Side-chain changes in a nanobody modeled against a putative quinol monooxygenase

The target is a putative quinol monooxygenase from Peribacillus, possibly a single domain of it.

Target sequence: MITMHGYMKINKDHRTEFLEKVKDVIAASRAETGNISYNLYENTQEQNHFVMLEEWQDEEAIEIHGKTEHFQNFLKLAQSFLLEAPVIKRIS

Starting nanobody (both chains numbered sequentially): EVQLVESGGGLVQPGGSLRLSCAASGRTSRILAMAWFRQAPGQEREFVAGIDLLAGFTLYADSVRGRFTNSRDNSKNTLYLQMNSLRAEDTAVYYCAASETLRLDLRLMLPAVDYWGQGTLVTVSS

Computed backbone of the complex, before any changes:
Amino acid sequence: MITMHGYMKINKDHRTEFLEKVKDVIAASRAETGNISYNLYENTQEQNHFVMLEEWQDEEAIEIHGKTEHFQNFLKLAQSFLLEAPVIKRIS
Amino acid sequence: EVQLVESGGGLVQPGGSLRLSCAASGRTSRILAMAWFRQAPGQEREFVAGIDLLAGFTLYADSVRGRFTNSRDNSKNTLYLQMNSLRAEDTAVYYCAASETLRLDLRLMLPAVDYWGQGTLVTVSS
């Protein structure tokens, strides 16, 4: 089991659109065979600062996820929502 | 543990070309980003070119855009830097870098680099 964190700082003017669009990538990512969990959390002390907490079966599952259309499309759309480029970290 | 070994440096005349290679070994499956940096004498290490290993995007420093091309072996174990139209100001030690953290603006990768190669010297001189 591998844990990944995706950090996103959202422009407040795009919060509603971000939350609508992120539902699509969450649903599609959870449907991937190698996905164990895929959940979005918000920092209660810093509004619009989000982290995607992801659990994957193995490194192959992560590689497949990175090449999916839903992940790549979400990254392209994120440019309009984000204050800065996302940070993705492998935790385990 | 990941090891990075650069090769392909050397002496070349202005306008010439070189191809650098970075062979990665060890636990390379943890790597989310790879990049080339360079350091000229008396200067700070600067970003040259990078690749996002999750989405496959590449990004170039403005000073090398159109002259340098970053590419990968299909095995994902080797990163290449094709350097064309070389200039005296390209003279530097070139370093391969890798990280388990992906900053999607690869120009900001430096603080997140986990692994460095030993460097390969490129000298552009007539």

All structures are computed, and every statement about binding is a prediction drawn from a modeled interface rather than a measurement.

The first design changes binder CDR2 by A55L, and the predicted effect on binding is neutral. A55 only grazes target G66 and Q72, whereas leucine rests against target G66 and F71. This helical surface evidently has room for a larger hydrophobic group, but the added contact brings no clear benefit. The starting nanobody remains the baseline.

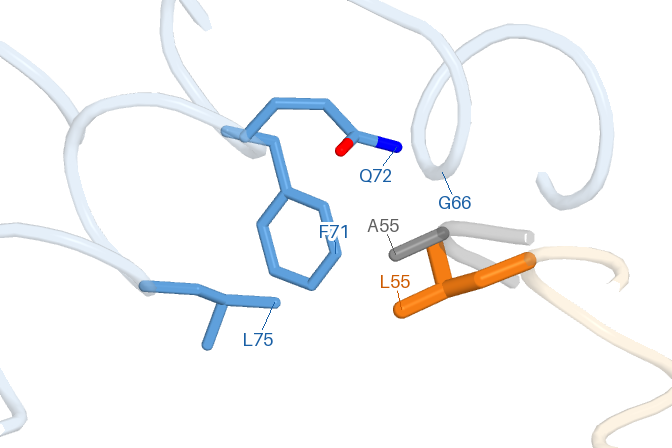
A55L beside target G66, F71, Q72 and L75, with the old side chain gray, the new one orange and target residues blue. In every panel, a dashed line is a polar contact in that particular model; only those that persist from model to model count as bonds in the text.

With L32R/L54P, the modeled hold on the target loosens. In the baseline, L32 in CDR1 lies against target M4 and I88, and L54 in CDR2 against target I62, G66, F71 and I88. The variant cannot be placed reliably. A charge facing nonpolar residues and a proline constraining the loop are both plausible causes, and neither change is kept.

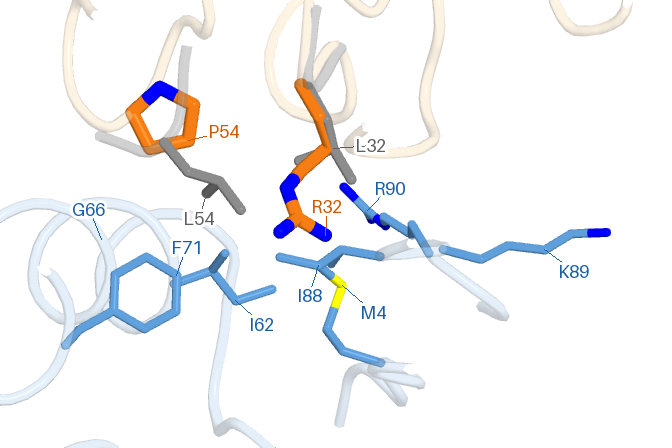
L32R/L54P laid onto the baseline pose, with target M4, I62, F71 and I88.

With R30T in CDR1, the binder is expected to bind worse. R30 sits close to target R90, so removing its positive charge might seem helpful, yet the threonine variant has no dependable modeled position. The long arginine side chain may contribute something that outweighs the repulsion, although its contacts here do not show what. R30 stays.

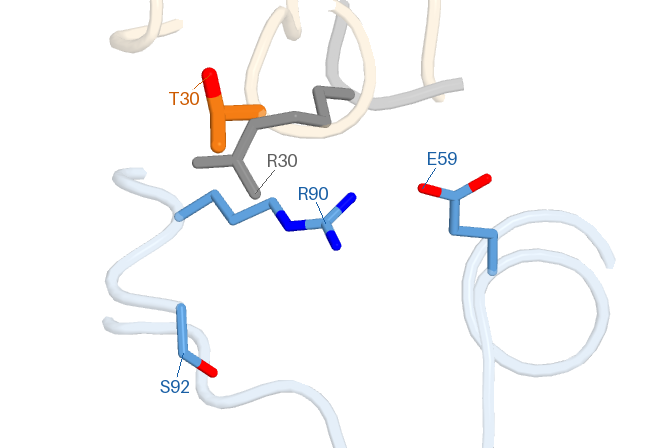
R30T near target E59, R90 and S92.

The next design, L102T/L104Y in CDR3, appears in the model to impair binding. Baseline L102 packs against target I88, L104 against target L75 and P86, and their backbones hydrogen-bond to those of I88 and P86, respectively. No trustworthy arrangement emerges for the variant. Both changes bring hydroxyl groups to a nonpolar surface, a possible reason for the loss, and both are dropped.

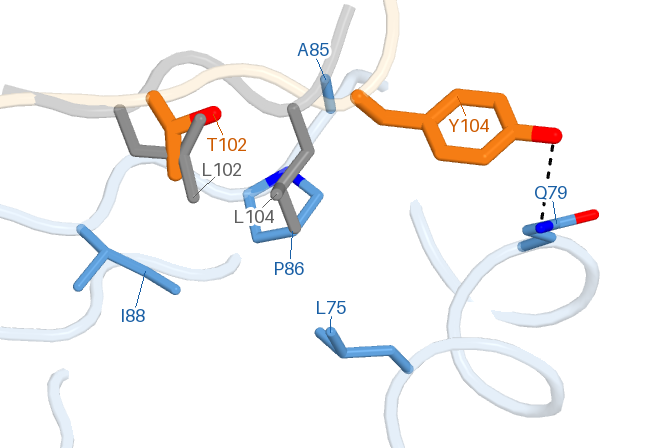
L102T/L104Y with target L75, A85, P86 and I88.

The predicted effect of A55G/P111L is detrimental. A55 only brushes the target, P111 in CDR3 has no consistent contact, and the variant's placement is uncertain. Contacts therefore explain little. Introducing a glycine and removing a proline could each make a loop more flexible and costlier to order on binding. The baseline is unchanged.

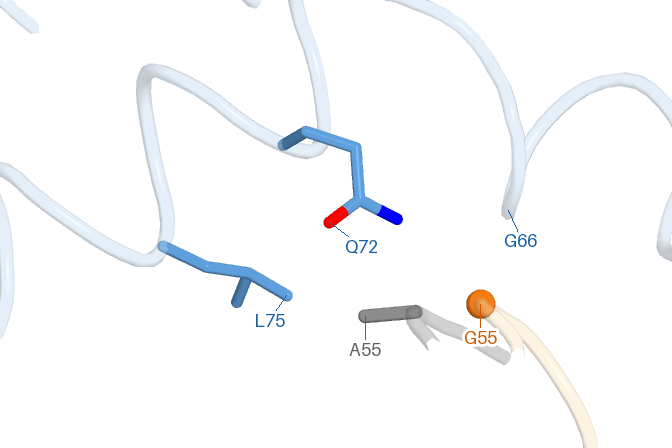
A55G near target G66, Q72 and L75.

With S29G/I31S in CDR1, the predicted hold tightens. S29 makes only glancing contact with target E59 and R90, whereas G29 forms a hydrogen bond from its backbone to target R90. Position 31 has no persistent contact in either form. Glycine may let the loop turn toward R90, though the two changes cannot be credited separately. This design becomes the baseline.

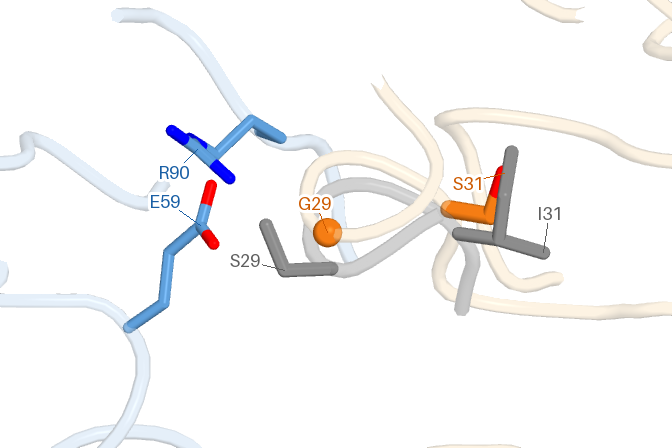
S29G/I31S with target E59 and R90.

With L104W in CDR3, the binder is predicted to bind worse. Tryptophan keeps the backbone hydrogen bond to target P86 and the packing against target L75 and P86, but exchanges leucine's contact with target I88 for one with A85. The bulky indole seems to sit away from I88 instead of filling the same space. It is not retained.

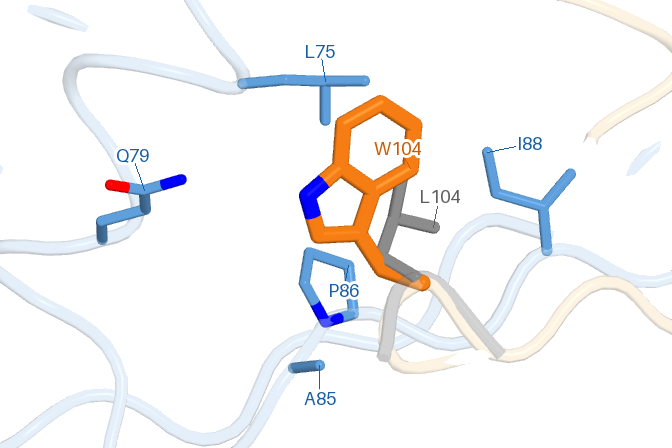
L104W among target L75, A85, P86 and I88.

Modeling R30N suggests that it severely impairs binding. In the current baseline, R30 packs against target R90 despite their like charges, while the asparagine variant finds no reliable position. Arginines can stack through their flat guanidinium groups, and neither asparagine nor the earlier threonine has comparable reach, which may explain both results. R30 is again kept.

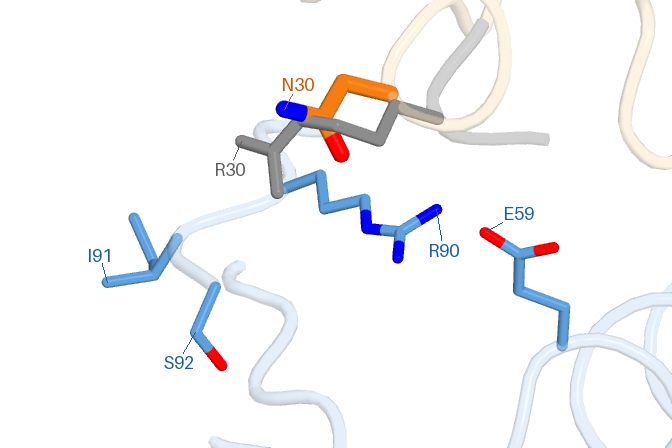
R30N near target E59, R90, I91 and S92.

The predicted effect of L104F is strongly favorable. Phenylalanine preserves leucine's packing against target L75, P86 and I88 and the backbone bond to P86, and also reaches target F71. Nearby, binder L54 gains contact with target G66, while binder L54 and L102 lose their packing on target I88. A phenyl ring appears to fill this hydrophobic patch better than leucine without shifting as tryptophan does. L104F joins the baseline.

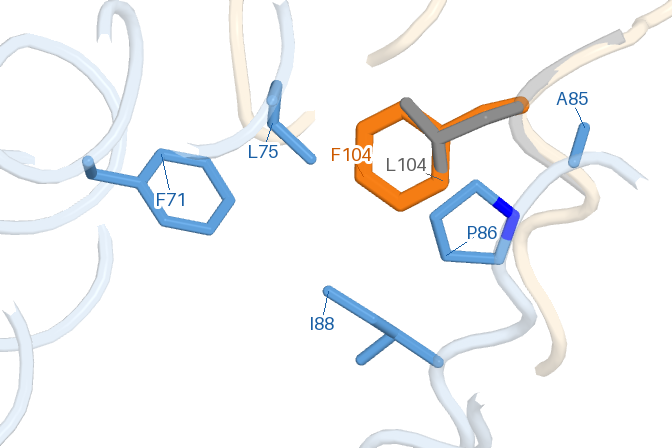
L104F among target F71, L75, P86 and I88.

With F104W/L110G in CDR3, the modeled hold loosens sharply. The variant gives no credible arrangement to replace the fit of F104 against target F71, L75, P86 and I88. L110 has no regular target contact, so suspicion falls on the oversized tryptophan, but this pair alone cannot establish that. The baseline stands.

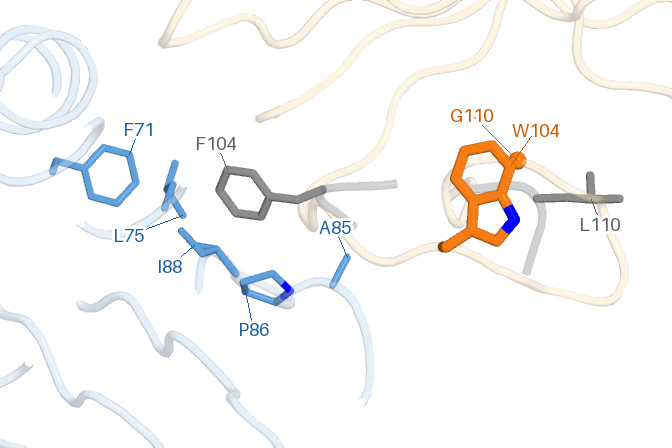
F104W/L110G laid onto the baseline pose, with target F71, L75, P86 and I88.

With L32Y/F57G, the binder is expected to bind worse. Tyrosine keeps L32's contacts with target M4 and R90 and gains I62, but gives up I88 and K89. In CDR2, G57 loses F57's faint contact with target Q72. Binder L54 regains target I88, yet binder R30 loses a hydrogen bond to the target S92 backbone and binder T101 leaves target K89. The larger tyrosine may push the loops off the target strand. The pair is not adopted.

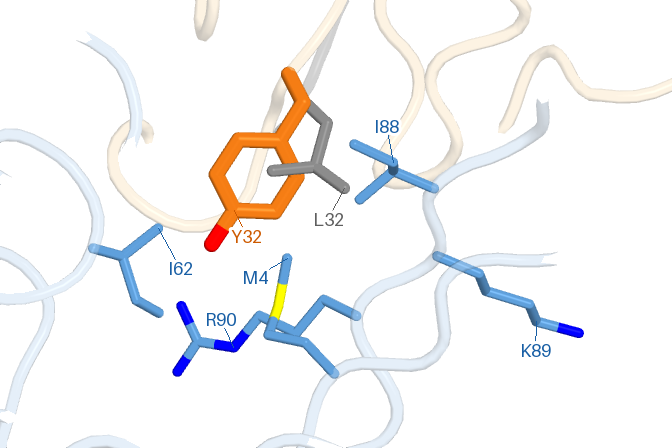
L32Y with target M4, I62, I88, K89 and R90.

The F57G/L110G design appears in the model to enhance binding. Neither glycine has a lasting target contact, and only the faint touch of F57 on target Q72 is given up. Binder L54 again recovers target I88, as in the previous design containing F57G. The gain is probably indirect, perhaps from the loops settling differently, and cannot be assigned to either change. Both enter the baseline.

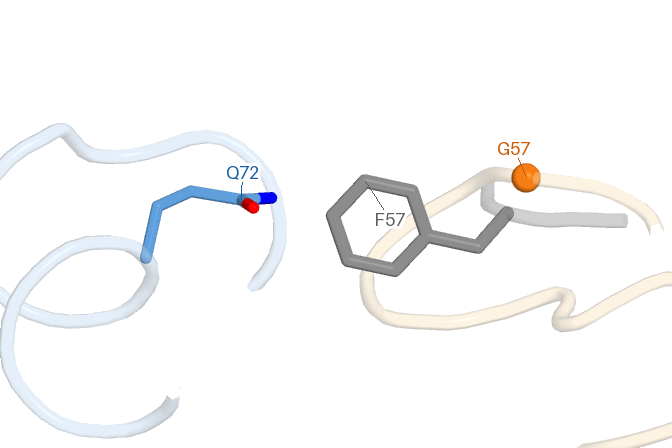
F57G near target Q72.

The predicted effect of R103V/F104N in CDR3 is strongly detrimental. Baseline R103 lies against target V87, and F104 against target L75, P86 and I88. The variant cannot be positioned with confidence. A small polar asparagine is a poor substitute for the phenyl ring on this nonpolar patch, although shortening R103 may also contribute. Neither is carried forward.

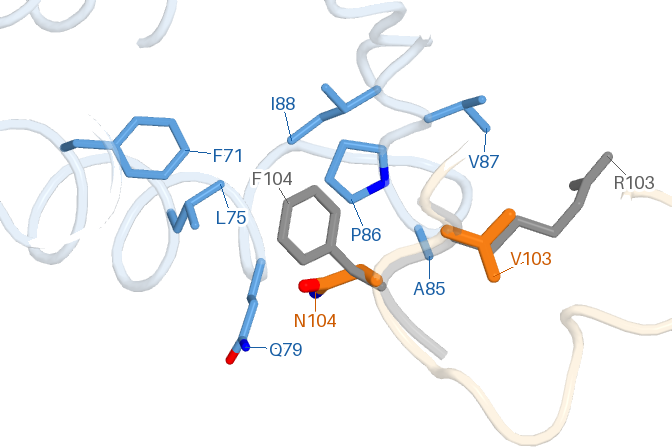
R103V/F104N with target L75, P86, V87 and I88.

With F104W alone, the predicted hold loosens greatly. Phenylalanine's packing and its backbone bond to target P86 give way to an unresolved placement. Tryptophan is thus sufficient for a large loss, and probably accounts for the F104W/L110G result. Together with L104W, this suggests that the site limits the size or shape of the ring. F104 stays.

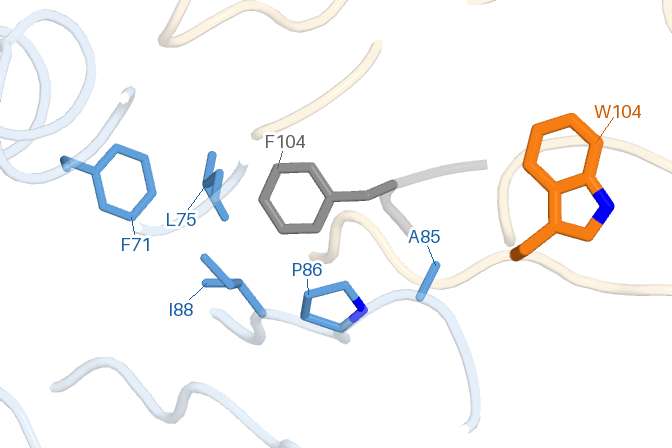
F104W laid onto the baseline pose, with target F71, L75, P86 and I88.

With L102H in CDR3, the binder is predicted to bind much worse. Histidine keeps the backbone hydrogen bond to target I88 and even adds packing there. However, binder F104 loses its backbone bond to target P86, and binder L54 leaves target G66. The polar ring may disturb the pairing of CDR3 with the target strand, costing more than the local contact returns. L102 is retained.

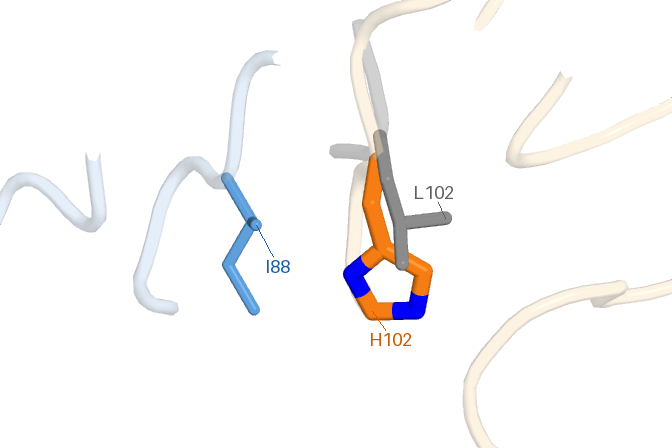
L102H beside target I88.

Modeling D52N in CDR2 indicates that it enhances binding. Neither aspartate nor asparagine makes a sustained target contact, so the contacts do not explain the gain. Removing a negative charge while preserving side-chain size could affect loop shape or longer-range electrostatics. D52N is added to the baseline.

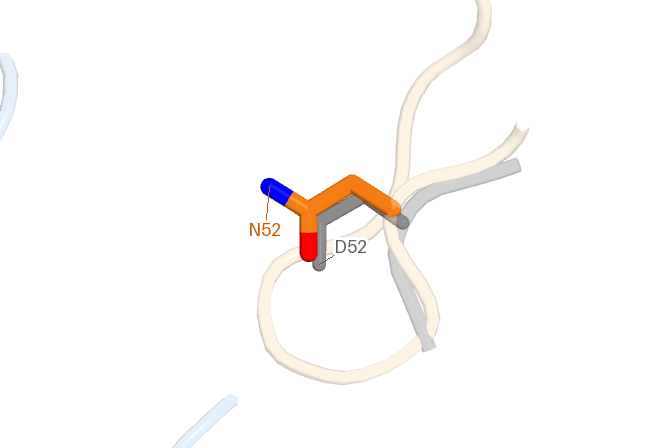
D52N, with no target residue close enough to be drawn.

The predicted effect of L102T/F104H is strongly detrimental. T102 keeps the backbone bond to target I88, but H104 packs only against target A85, losing phenylalanine's contacts with L75, P86 and I88 and the backbone bond to P86. Binder T101 also leaves target K89. The losses center on position 104, suggesting that a polar ring is inadequate there, though T102 may share the cost. The pair is set aside.

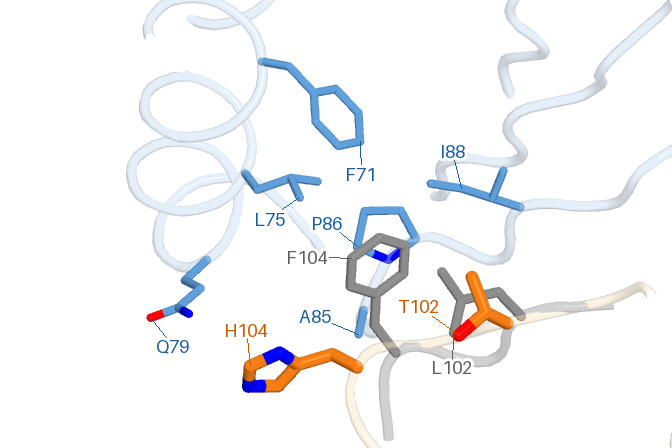
L102T/F104H with target L75, A85, P86 and I88.

With R30G/L32P, the modeled hold loosens markedly. G30 offers a backbone hydrogen bond to target R90 but forfeits arginine's packing there and its bond to the target S92 backbone. P32 merely skims target I88 and R90, where leucine packed against M4, I88, K89 and R90. Binder R27 gains contact with target R90, but binder L54 loses target G66 and F71, and binder T101 loses target K89. Trimming these CDR1 side chains seems to unsettle all three loops, and the baseline is kept.

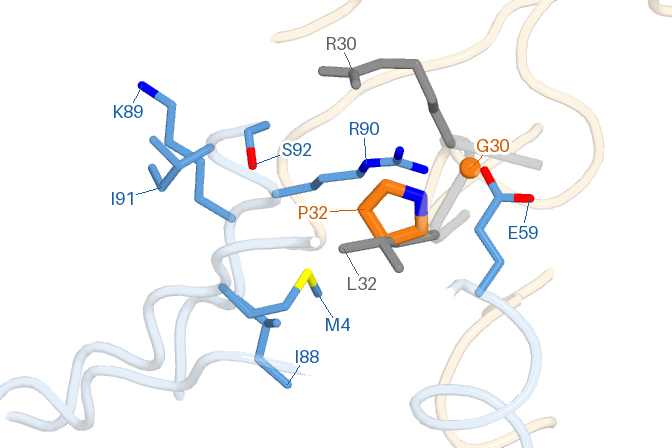
R30G/L32P with target M4, I88, K89, R90 and S92.

With G29N/E100D, the binder is expected to bind worse. G29 now only grazes target E59 and R90, whereas N29 hydrogen-bonds to both and packs against E59. In CDR3, D100 preserves the backbone bond of E100 to target R90, but binder R103 loses contact with target V87. That loss, or strain from replacing glycine, may outweigh the new polar contacts, but the cause is unclear. Neither change is adopted.

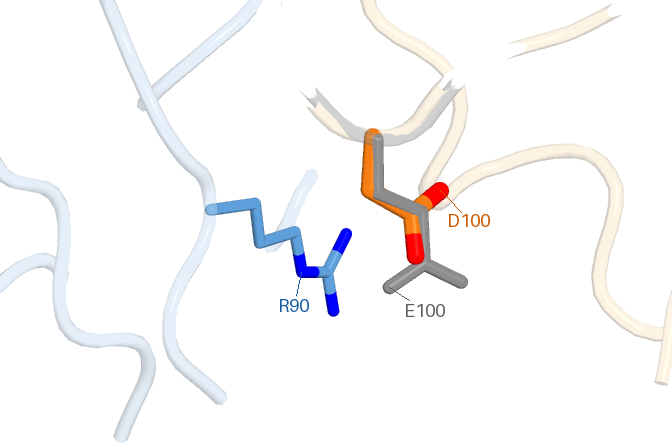
E100D beside target R90.

The best design overall carries S29G/I31S/D52N/F57G/L104F/L110G. It has a confidently modeled interface and is predicted to bind far better than the starting nanobody.

Final sequence: EVQLVESGGGLVQPGGSLRLSCAASGRTGRSLAMAWFRQAPGQEREFVAGINLLAGGTLYADSVRGRFTNSRDNSKNTLYLQMNSLRAEDTAVYYCAASETLRFDLRLMGPAVDYWGQGTLVTVSS

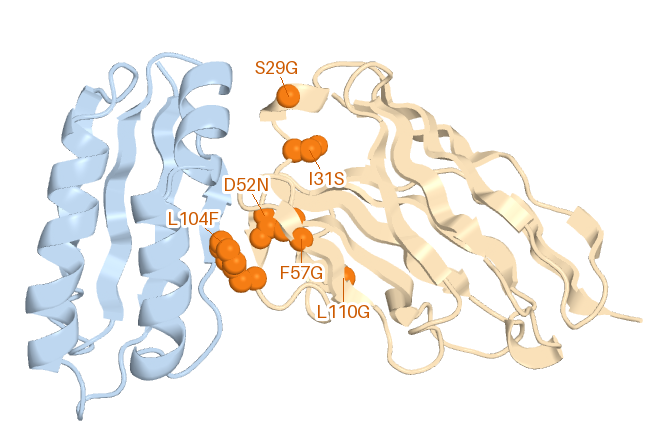
The whole final complex, with the target pale blue, the binder pale orange and side chains that differ from the start as orange spheres.

The predictions favor a binder that pairs with the target's C-terminal strand and covers the adjoining hydrophobic surface. Binder E100, L102 and F104 make backbone hydrogen bonds to target R90, I88 and P86, while binder T101 and R103 lie against target K89 and V87. Position 104 does best with phenylalanine, a nonpolar ring that fits target L75, P86 and I88. Leucine is favored at 32, against target M4 and I88 through R90, at 54, against target G66, F71 and I88, and at 102, although changes at 32 and 54 occur only in combination. Position 30 favors a long arginine that lies along target R90 and reaches the S92 backbone.

Around this core, the predictions favor asparagine at binder position 52 and the pairs G29/S31 and G57/G110, probably for largely indirect reasons. They argue against tryptophan at 104, histidine at 102 and short side chains at 30, and, from paired changes, against polar residues at 104 and prolines at 32 or 54. An added contact is no guarantee of better predicted binding, particularly when it comes at the expense of the backbone pairing or the packing around target I88.